Changing a nanobody against the S1 motif domain of ribosomal protein bS1

The target, from Rhodopseudomonas palustris: SSVIKGKVVAIEKDMAVIDVGLKTEGRVPLREFAGPGRDNEIKVGDTVEVFLDRIENALGEAVLSRD

The starting nanobody: EVQLLESGGGLVQAGDSLRLSCAASGRTSRILAMGWFRQAPGKEREFVAAISIGSGTTYYADSVKGRFTISRDNAKNTVYLQMNSLKPEDTAIYYCAAARFVLLDEERLPKFFQYWGQGTQVTVSS

The two are predicted to dock like this:
């Protein structure tokens, strides 16, 4: 699985909206970033590395092309 | 579930070297970072080093830069911590840890590790 770098541009309900350099913003469920304690929450402006297959488009579909 | 098993701890003298290993097993396909923390008696657990499985980027606490090296075995879910020029201040229980993502903020990165090993004791005598 490919790893992609993205910048958090918004937090919507249970999703982090991430600019990954594509035409469409990606979304990652906040539970993917969960850790022990509340002081480890992701915030707008953070840059993260995540697996590409964990990123969804606005329609809830995986961004990763199935090839 | 992910399990982490540390090995390689022991008693050494100041100035000596020691290499720790951490093997990950279980549902490891989603681990994107592995690292090491340590806890001395009466102190809070502190970050030592981490490596991104994806990019290979390494991160170190200031107290160990230049002395410790983190590395991984590409063929296995195993990371190593090579500890050189050990000091009595390095005495601690060393814990392996793993994360599903990497926060590119060295100051906050240590707070995002989700999986933890049982720890291995390193004792450095003067």
């Amino acid at each position: 699985s490919s790893v992609i770098k993205g910048k958090v541009v918004a937090i919507e309900k249970d999703m982090a909206v991430i600019d990954v350099g594509l035409k469409t913003e990606g979304r990652v469920p906040l539970r993917e970033f969960a850790g022990p304690g509340r002081d480890n929450e992701i915030k707008v402006g953070d840059t993260v590395e995540v697996f590409l297959d964990r990123i969804e488009n606005a329609l809830g579909e995986a961004v990763l092309s199935r090839d | 579930e992910v399990q982490l098993l540390e090995s390689g701890g022991g008693l050494v003298q100041a100035g000596d070297s020691l290499r720790l290993s951490c093997a990950a097993s279980g549902r490891t396909s989603r681990i994107l970072a592995m690292g090491w923390f340590r806890q001395a008696p009466g102190k809070e657990r502190e970050f030592v080093a981490a490596i991104s499985i994806g990019s290979g980027t390494t991160y170190y606490a200031d107290s160990v830069k230049g002395r410790f090296t983190i590395s991984r075995d590409n063929a296995k879910n195993t990371v190593y911590l090579q500890m050189n020029s050990l000091k009595p201040e390095d005495t601690a229980i060393y814990y392996c840890a793993a994360a599903r993502f990497v926060l590119l903020d060295e100051e906050r990165l240590p707070k995002f590790f989700q999986y933890w090993g049982q720890g291995t004791q390193v004792t450095v005598s003067s």

The site centres on a target strand running from D46 to F51, with V3 and K5 on another strand. It also takes in helical residues R31 to F33 and R54, and loop residues A34 to P36 and N40 to K43. Both chains are numbered sequentially, without an antibody numbering scheme.

Nothing here is measured: all structures and binding effects are computed predictions. Each design makes one change to the baseline, the best design so far, which is initially the starting nanobody.

1. Q: Does F112→E do anything to predicted binding? A: Yes, it weakens it greatly. In the baseline, CDR3 residue F112 lies against the target's N40, E41 and I42. With glutamate, no reliable pose emerges. Losing the ring and bringing a negative charge near E41 could both contribute.

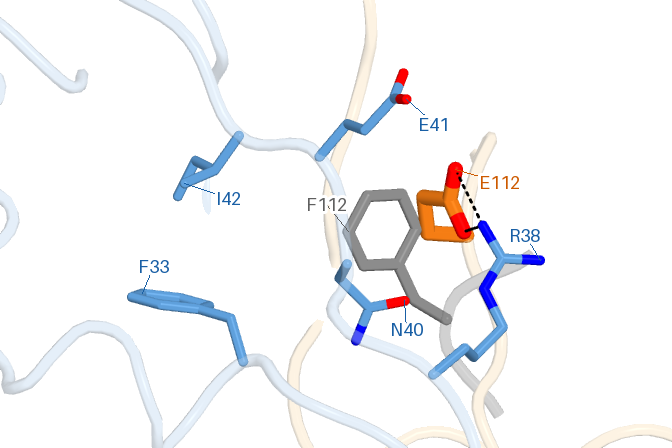
F112→E near target N40, E41 and I42, with the old side chain gray, the new one orange and target residues blue. The close-ups each come from a single predicted structure, whose polar contacts are dashed; some don't hold up in repeat predictions, and the text doesn't count them.

2. Q: Is R108→W expected to strengthen, weaken or preserve binding? A: Weaken it, by a wide margin. R108, in CDR3, forms a salt bridge with target D46, despite the like charge of target K43 nearby. Tryptophan is bulky and cannot supply that bridge, which may be why this design has no convincing placement.

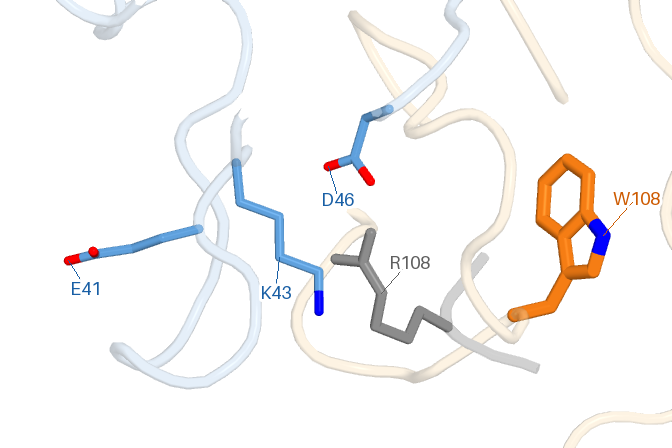
R108→W overlaid on the baseline pose, with target E41, K43 and D46.

3. Q: What does R30→E do to the modelled strength of the complex? A: It lowers it sharply. R30, in CDR1, pairs with the target's D53 and rests against its positively charged R54. Glutamate might complement R54, but it would also face the negative D53. The pose becomes uncertain, so that explanation remains tentative.

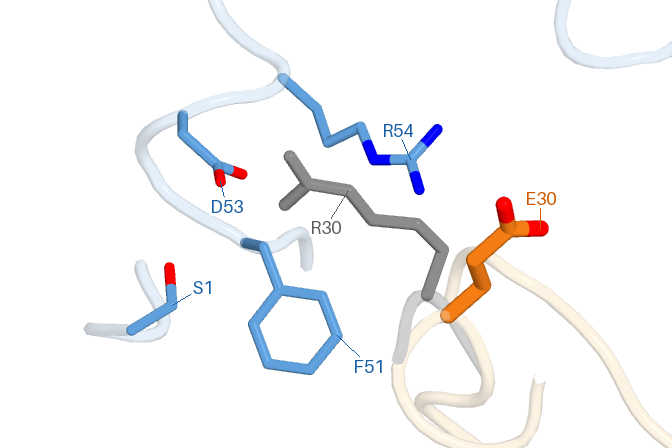
R30→E beside target F51, D53 and R54.

4. Q: Would L103→F be worth keeping for binding purposes? A: No, predicted binding falls steeply. L103, in CDR3, packs against target D46, between binder residues that hydrogen-bond to the strand's backbone. The phenylalanine design finds no dependable pose, perhaps because a rigid ring fits this spot less well than leucine.

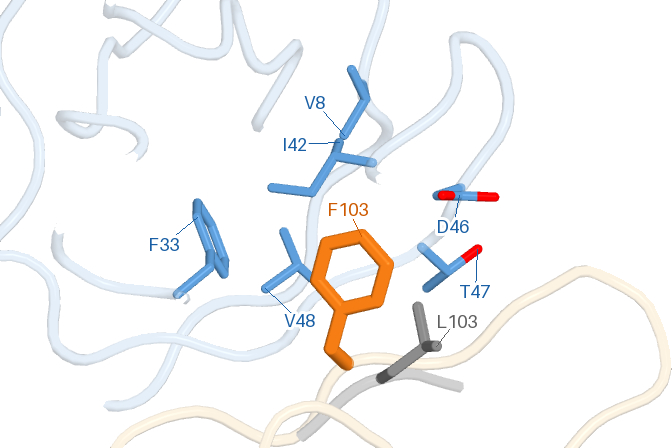
L103→F among target I42, D46, T47 and V48.

5. Q: Is the nanobody predicted to bind better with V102→R? A: No, much worse. V102, in CDR3, packs against target E49, and their backbones hydrogen-bond as neighbouring strands do in a sheet. Arginine could in principle pair with E49's charge, yet no trustworthy complex results. Valine's compact, strand-favouring shape may matter more.

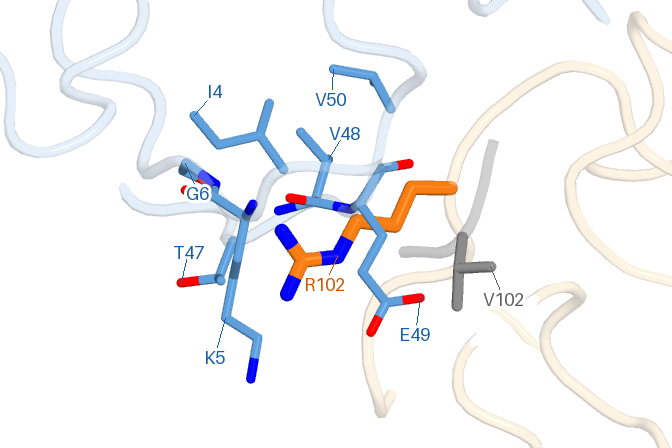
V102→R overlaid on the baseline pose, with target T47, V48, E49 and V50.

6. Q: Does S55→K affect computed binding at all? A: Yes, it weakens it severely. S55, in CDR2, hydrogen-bonds to target E49, and with lysine the nanobody cannot be placed with confidence. A long side chain probably cannot reproduce serine's short-range bond, and its charge may be unwelcome near target K5.

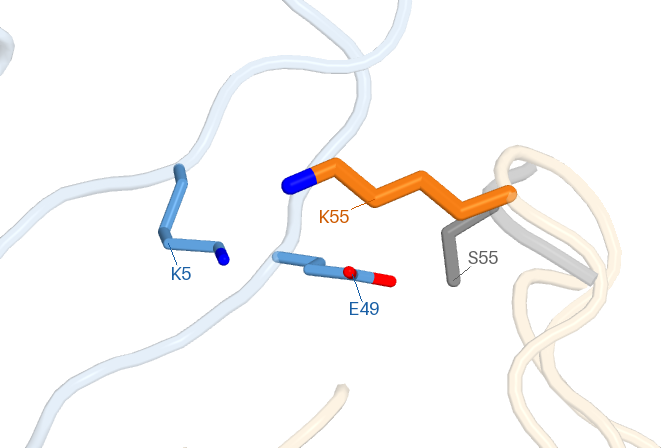
S55→K overlaid on the baseline pose, with target K5 and E49.

7. Q: What is the best estimate of how K111→L affects binding? A: It weakens it greatly, by this estimate, and leaves the pose unresolved. K111, in CDR3, has a backbone hydrogen bond with target N40. The contacts do not clearly explain the loss, though leucine may be a poor match for this polar, acidic loop.

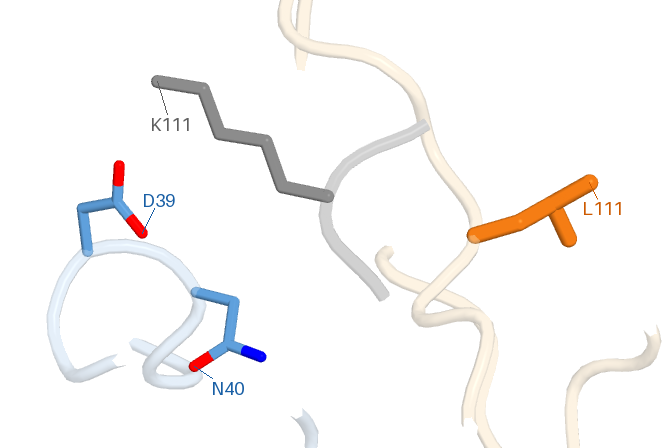
K111→L overlaid on the baseline pose, with target D39 and N40.

8. Q: What does L103→S do to the predicted strength of the complex? A: It weakens it. Where leucine packs on target D46, serine only grazes T47 and V48. The binder's F101 loses contact with I42, and V102 stops packing on E49. New packing of binder R100 on E32, R108 on D46 and K111 on E41 apparently does not compensate, nor does D105 leaving D46's like charge. Leucine may help seat the whole loop.

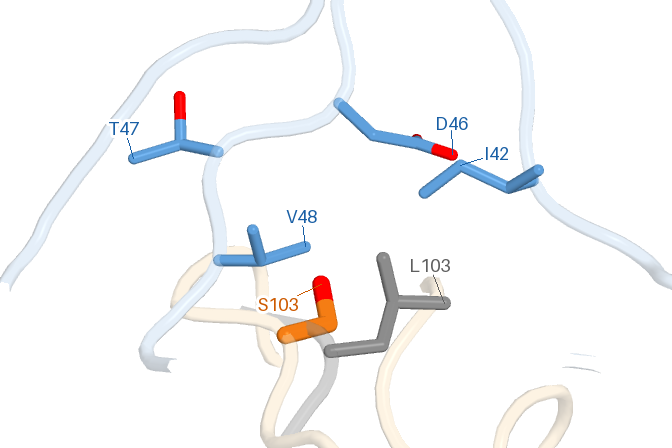
L103→S among target I42, D46, T47 and V48.

9. Q: If F112→Y were adopted, would it help binding? A: No, predicted binding drops heavily, with no settled pose. Tyrosine keeps the ring that meets target N40, E41 and I42, adding only a hydroxyl. Taken with the glutamate result, this suggests that the spot suits a fully nonpolar side chain.

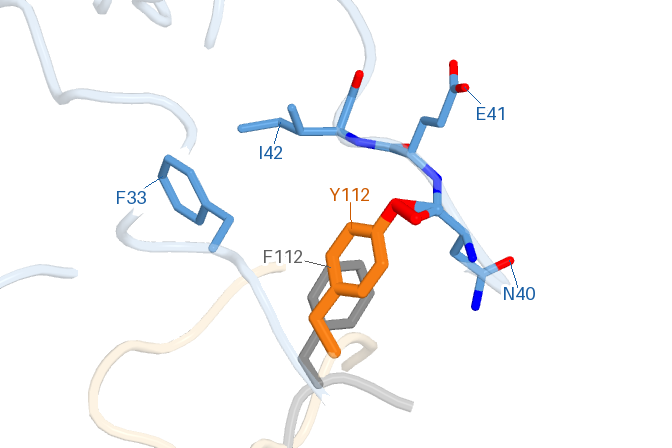
F112→Y beside target F33, N40, E41 and I42.

10. Q: Does the modelled nanobody bind better with V102→P? A: No, far worse, and its position on the target is unclear. Proline lacks the backbone NH available to valine and restricts the chain's shape. It would probably disrupt the pairing with target E49.

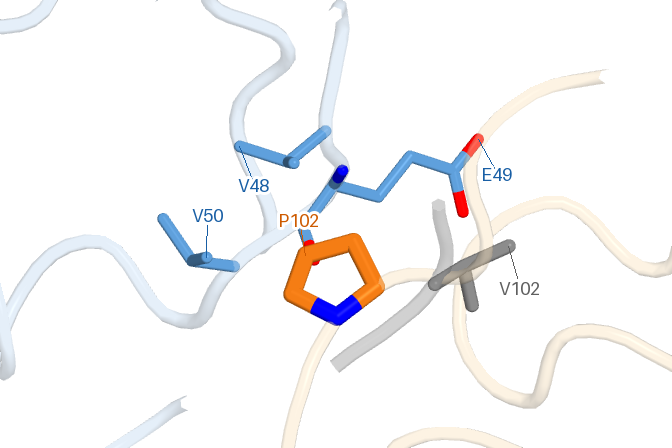
V102→P overlaid on the baseline pose, with target V48, E49 and V50.

11. Q: Does L103→T make any difference to predicted binding? A: Yes, it weakens it markedly. Leucine's packing on target D46 gives way to a design with no reliable pose. Larger phenylalanine and smaller serine and threonine all do worse, pointing to a need for leucine's particular shape. Why threonine fares worse than serine is unexplained.

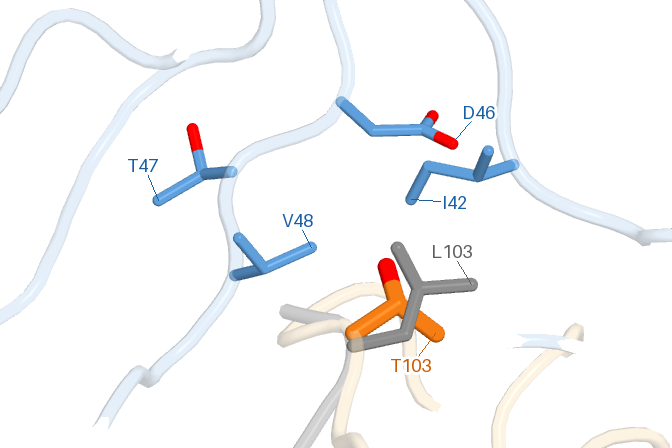
L103→T among target I42, D46, T47 and V48.

12. Q: Is L104→V estimated to strengthen, weaken or preserve binding? A: Weaken it, and by a lot. L104, in CDR3, pairs its backbone with target T47 and packs against K5, T47 and E49. The valine design gives no credible placement. Though also hydrophobic, valine may be too short to span the carbon-rich parts of those side chains.

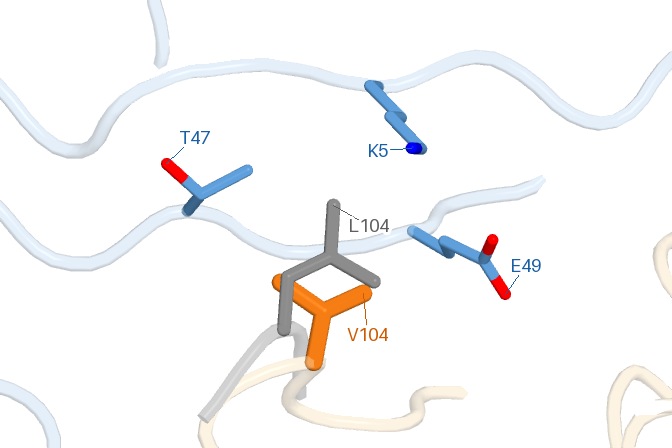
L104→V beside target K5, T47 and E49.

13. Q: What does S52→Y do to the computed strength of the complex? A: It reduces it drastically. S52, in CDR2, joins S55 in hydrogen-bonding to target E49. Tyrosine also has a hydroxyl, but holds it much farther out on a bulky ring. That mismatch could explain why no firm pose is found.

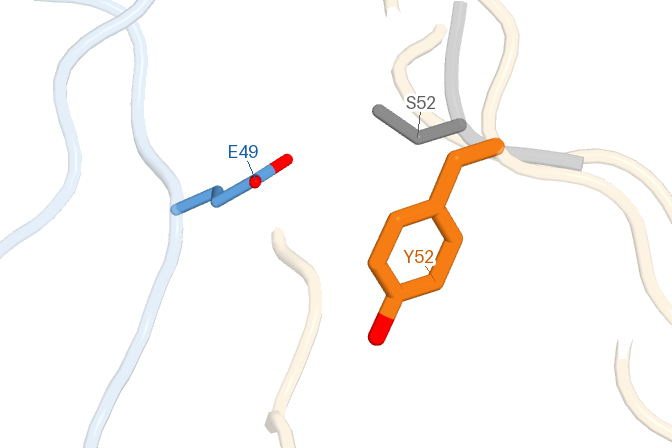
S52→Y beside target E49.

14. Q: Would F101→E be worth keeping? A: No, predicted binding declines sharply. F101, in CDR3, nestles against the target's hydrophobic F33, I42 and V48. With glutamate the pose is in doubt, plausibly because it removes that packing and puts a charge where water is scarce.

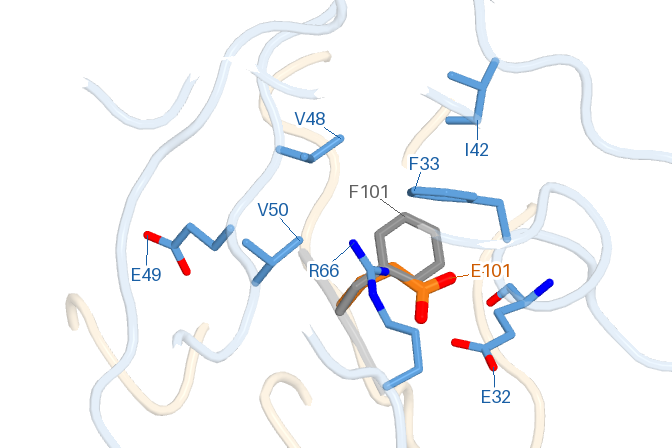
F101→E among target E32, F33, I42 and V48.

15. Q: Is the nanobody predicted to bind better with I31→Y? A: Yes, better. This CDR1 position only brushes target F51, whether it holds isoleucine or tyrosine. Elsewhere, binder R30 stops packing on R54, and Q114 on A34. These contacts do not explain the gain, although tyrosine might influence the loop's shape. Y31 joins the baseline.

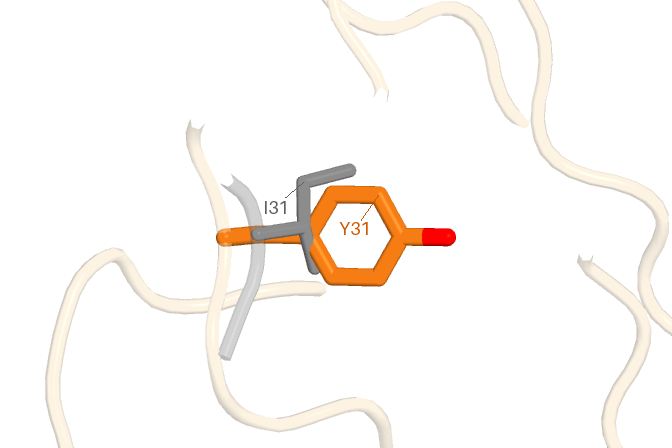
I31→Y, with no target residue close enough to be drawn.

16. Q: Does V102→I do anything to modelled binding? A: Yes, it weakens it relative to the Y31 baseline. The backbone bond with target E49 survives, but the packing on E49 goes, and binder L104 loses its packing on V48 and E49. Even one extra carbon seems to disturb the fit, though less than arginine or proline does. Valine stays.

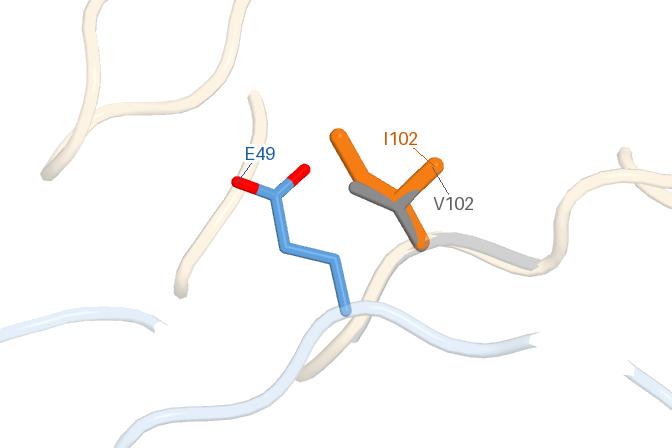
V102→I beside target E49.

17. Q: Is I53→L expected to strengthen, weaken or preserve binding? A: Strengthen it, by this estimate. Neither residue makes lasting contact with the target from this CDR2 position, so the contacts offer no explanation. An indirect effect on the loop carrying S52 and S55 is possible. L53 joins Y31 in the baseline.

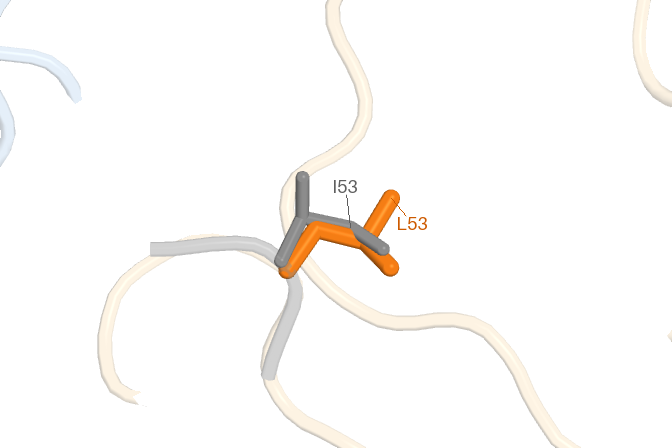
I53→L, with no target residue close enough to be drawn.

18. Q: What does R108→K do to the predicted strength of the complex? A: It weakens it greatly. In this baseline, R108 bridges to target D46, hydrogen-bonds to E41's backbone and packs on K43. Lysine holds no steady contact, while binder F101 loses its packing on V48, and L104 on V48 and E49. With tryptophan also doing poorly, the position seems to need arginine's reach and broad hydrogen-bonding tip as well as its charge.

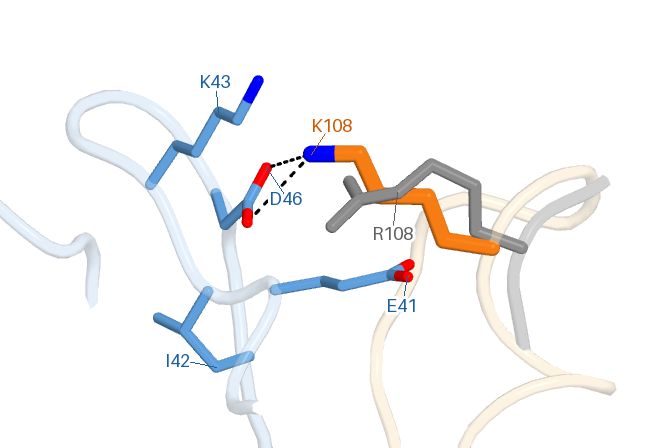
R108→K beside target E41, I42, K43 and D46.

The best design overall carries I31→Y and I53→L: EVQLLESGGGLVQAGDSLRLSCAASGRTSRYLAMGWFRQAPGKEREFVAAISLGSGTTYYADSVKGRFTISRDNAKNTVYLQMNSLKPEDTAIYYCAAARFVLLDEERLPKFFQYWGQGTQVTVSS

Its predicted binding is far better than the starting nanobody's, though the modelled interface is only moderately certain.

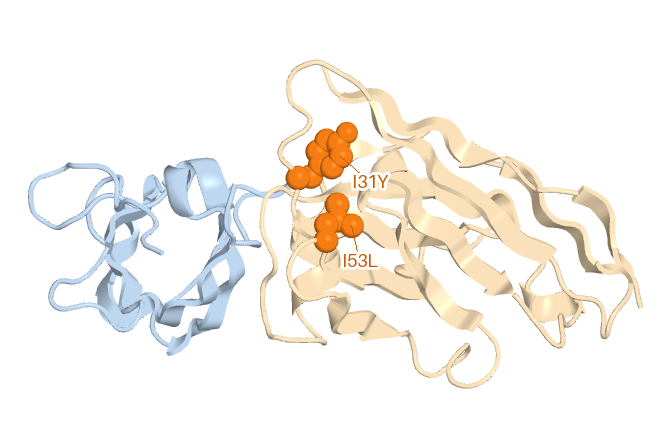
The final complex, with the target pale blue, the binder pale orange and the changed side chains as orange spheres.

What does this target want? The predictions favour a CDR3 that pairs with the target strand at T47 and E49, using compact valine at binder position 102 and leucines at 103 and 104. They favour phenylalanine at 101 against target F33, I42 and V48, and at 112 against N40 to I42. Binder L32 packs on V3 and E49 to F51, but is untested.

Among polar residues, they favour small serines at binder positions 52 and 55 for target E49, and arginine at 108 for D46. R30 and K111 are each preferred to the one alternative tried, although R30's bridge to D53 is absent from the final model.

The predictions argue against acids in place of the aromatic anchors, long or bulky replacements for the serines, and even conservative swaps at CDR3 positions 102, 104, 108 and 112. They favour preserving that core and exploring its margins, where Y31 and L53 improve computed binding with little or no direct contact.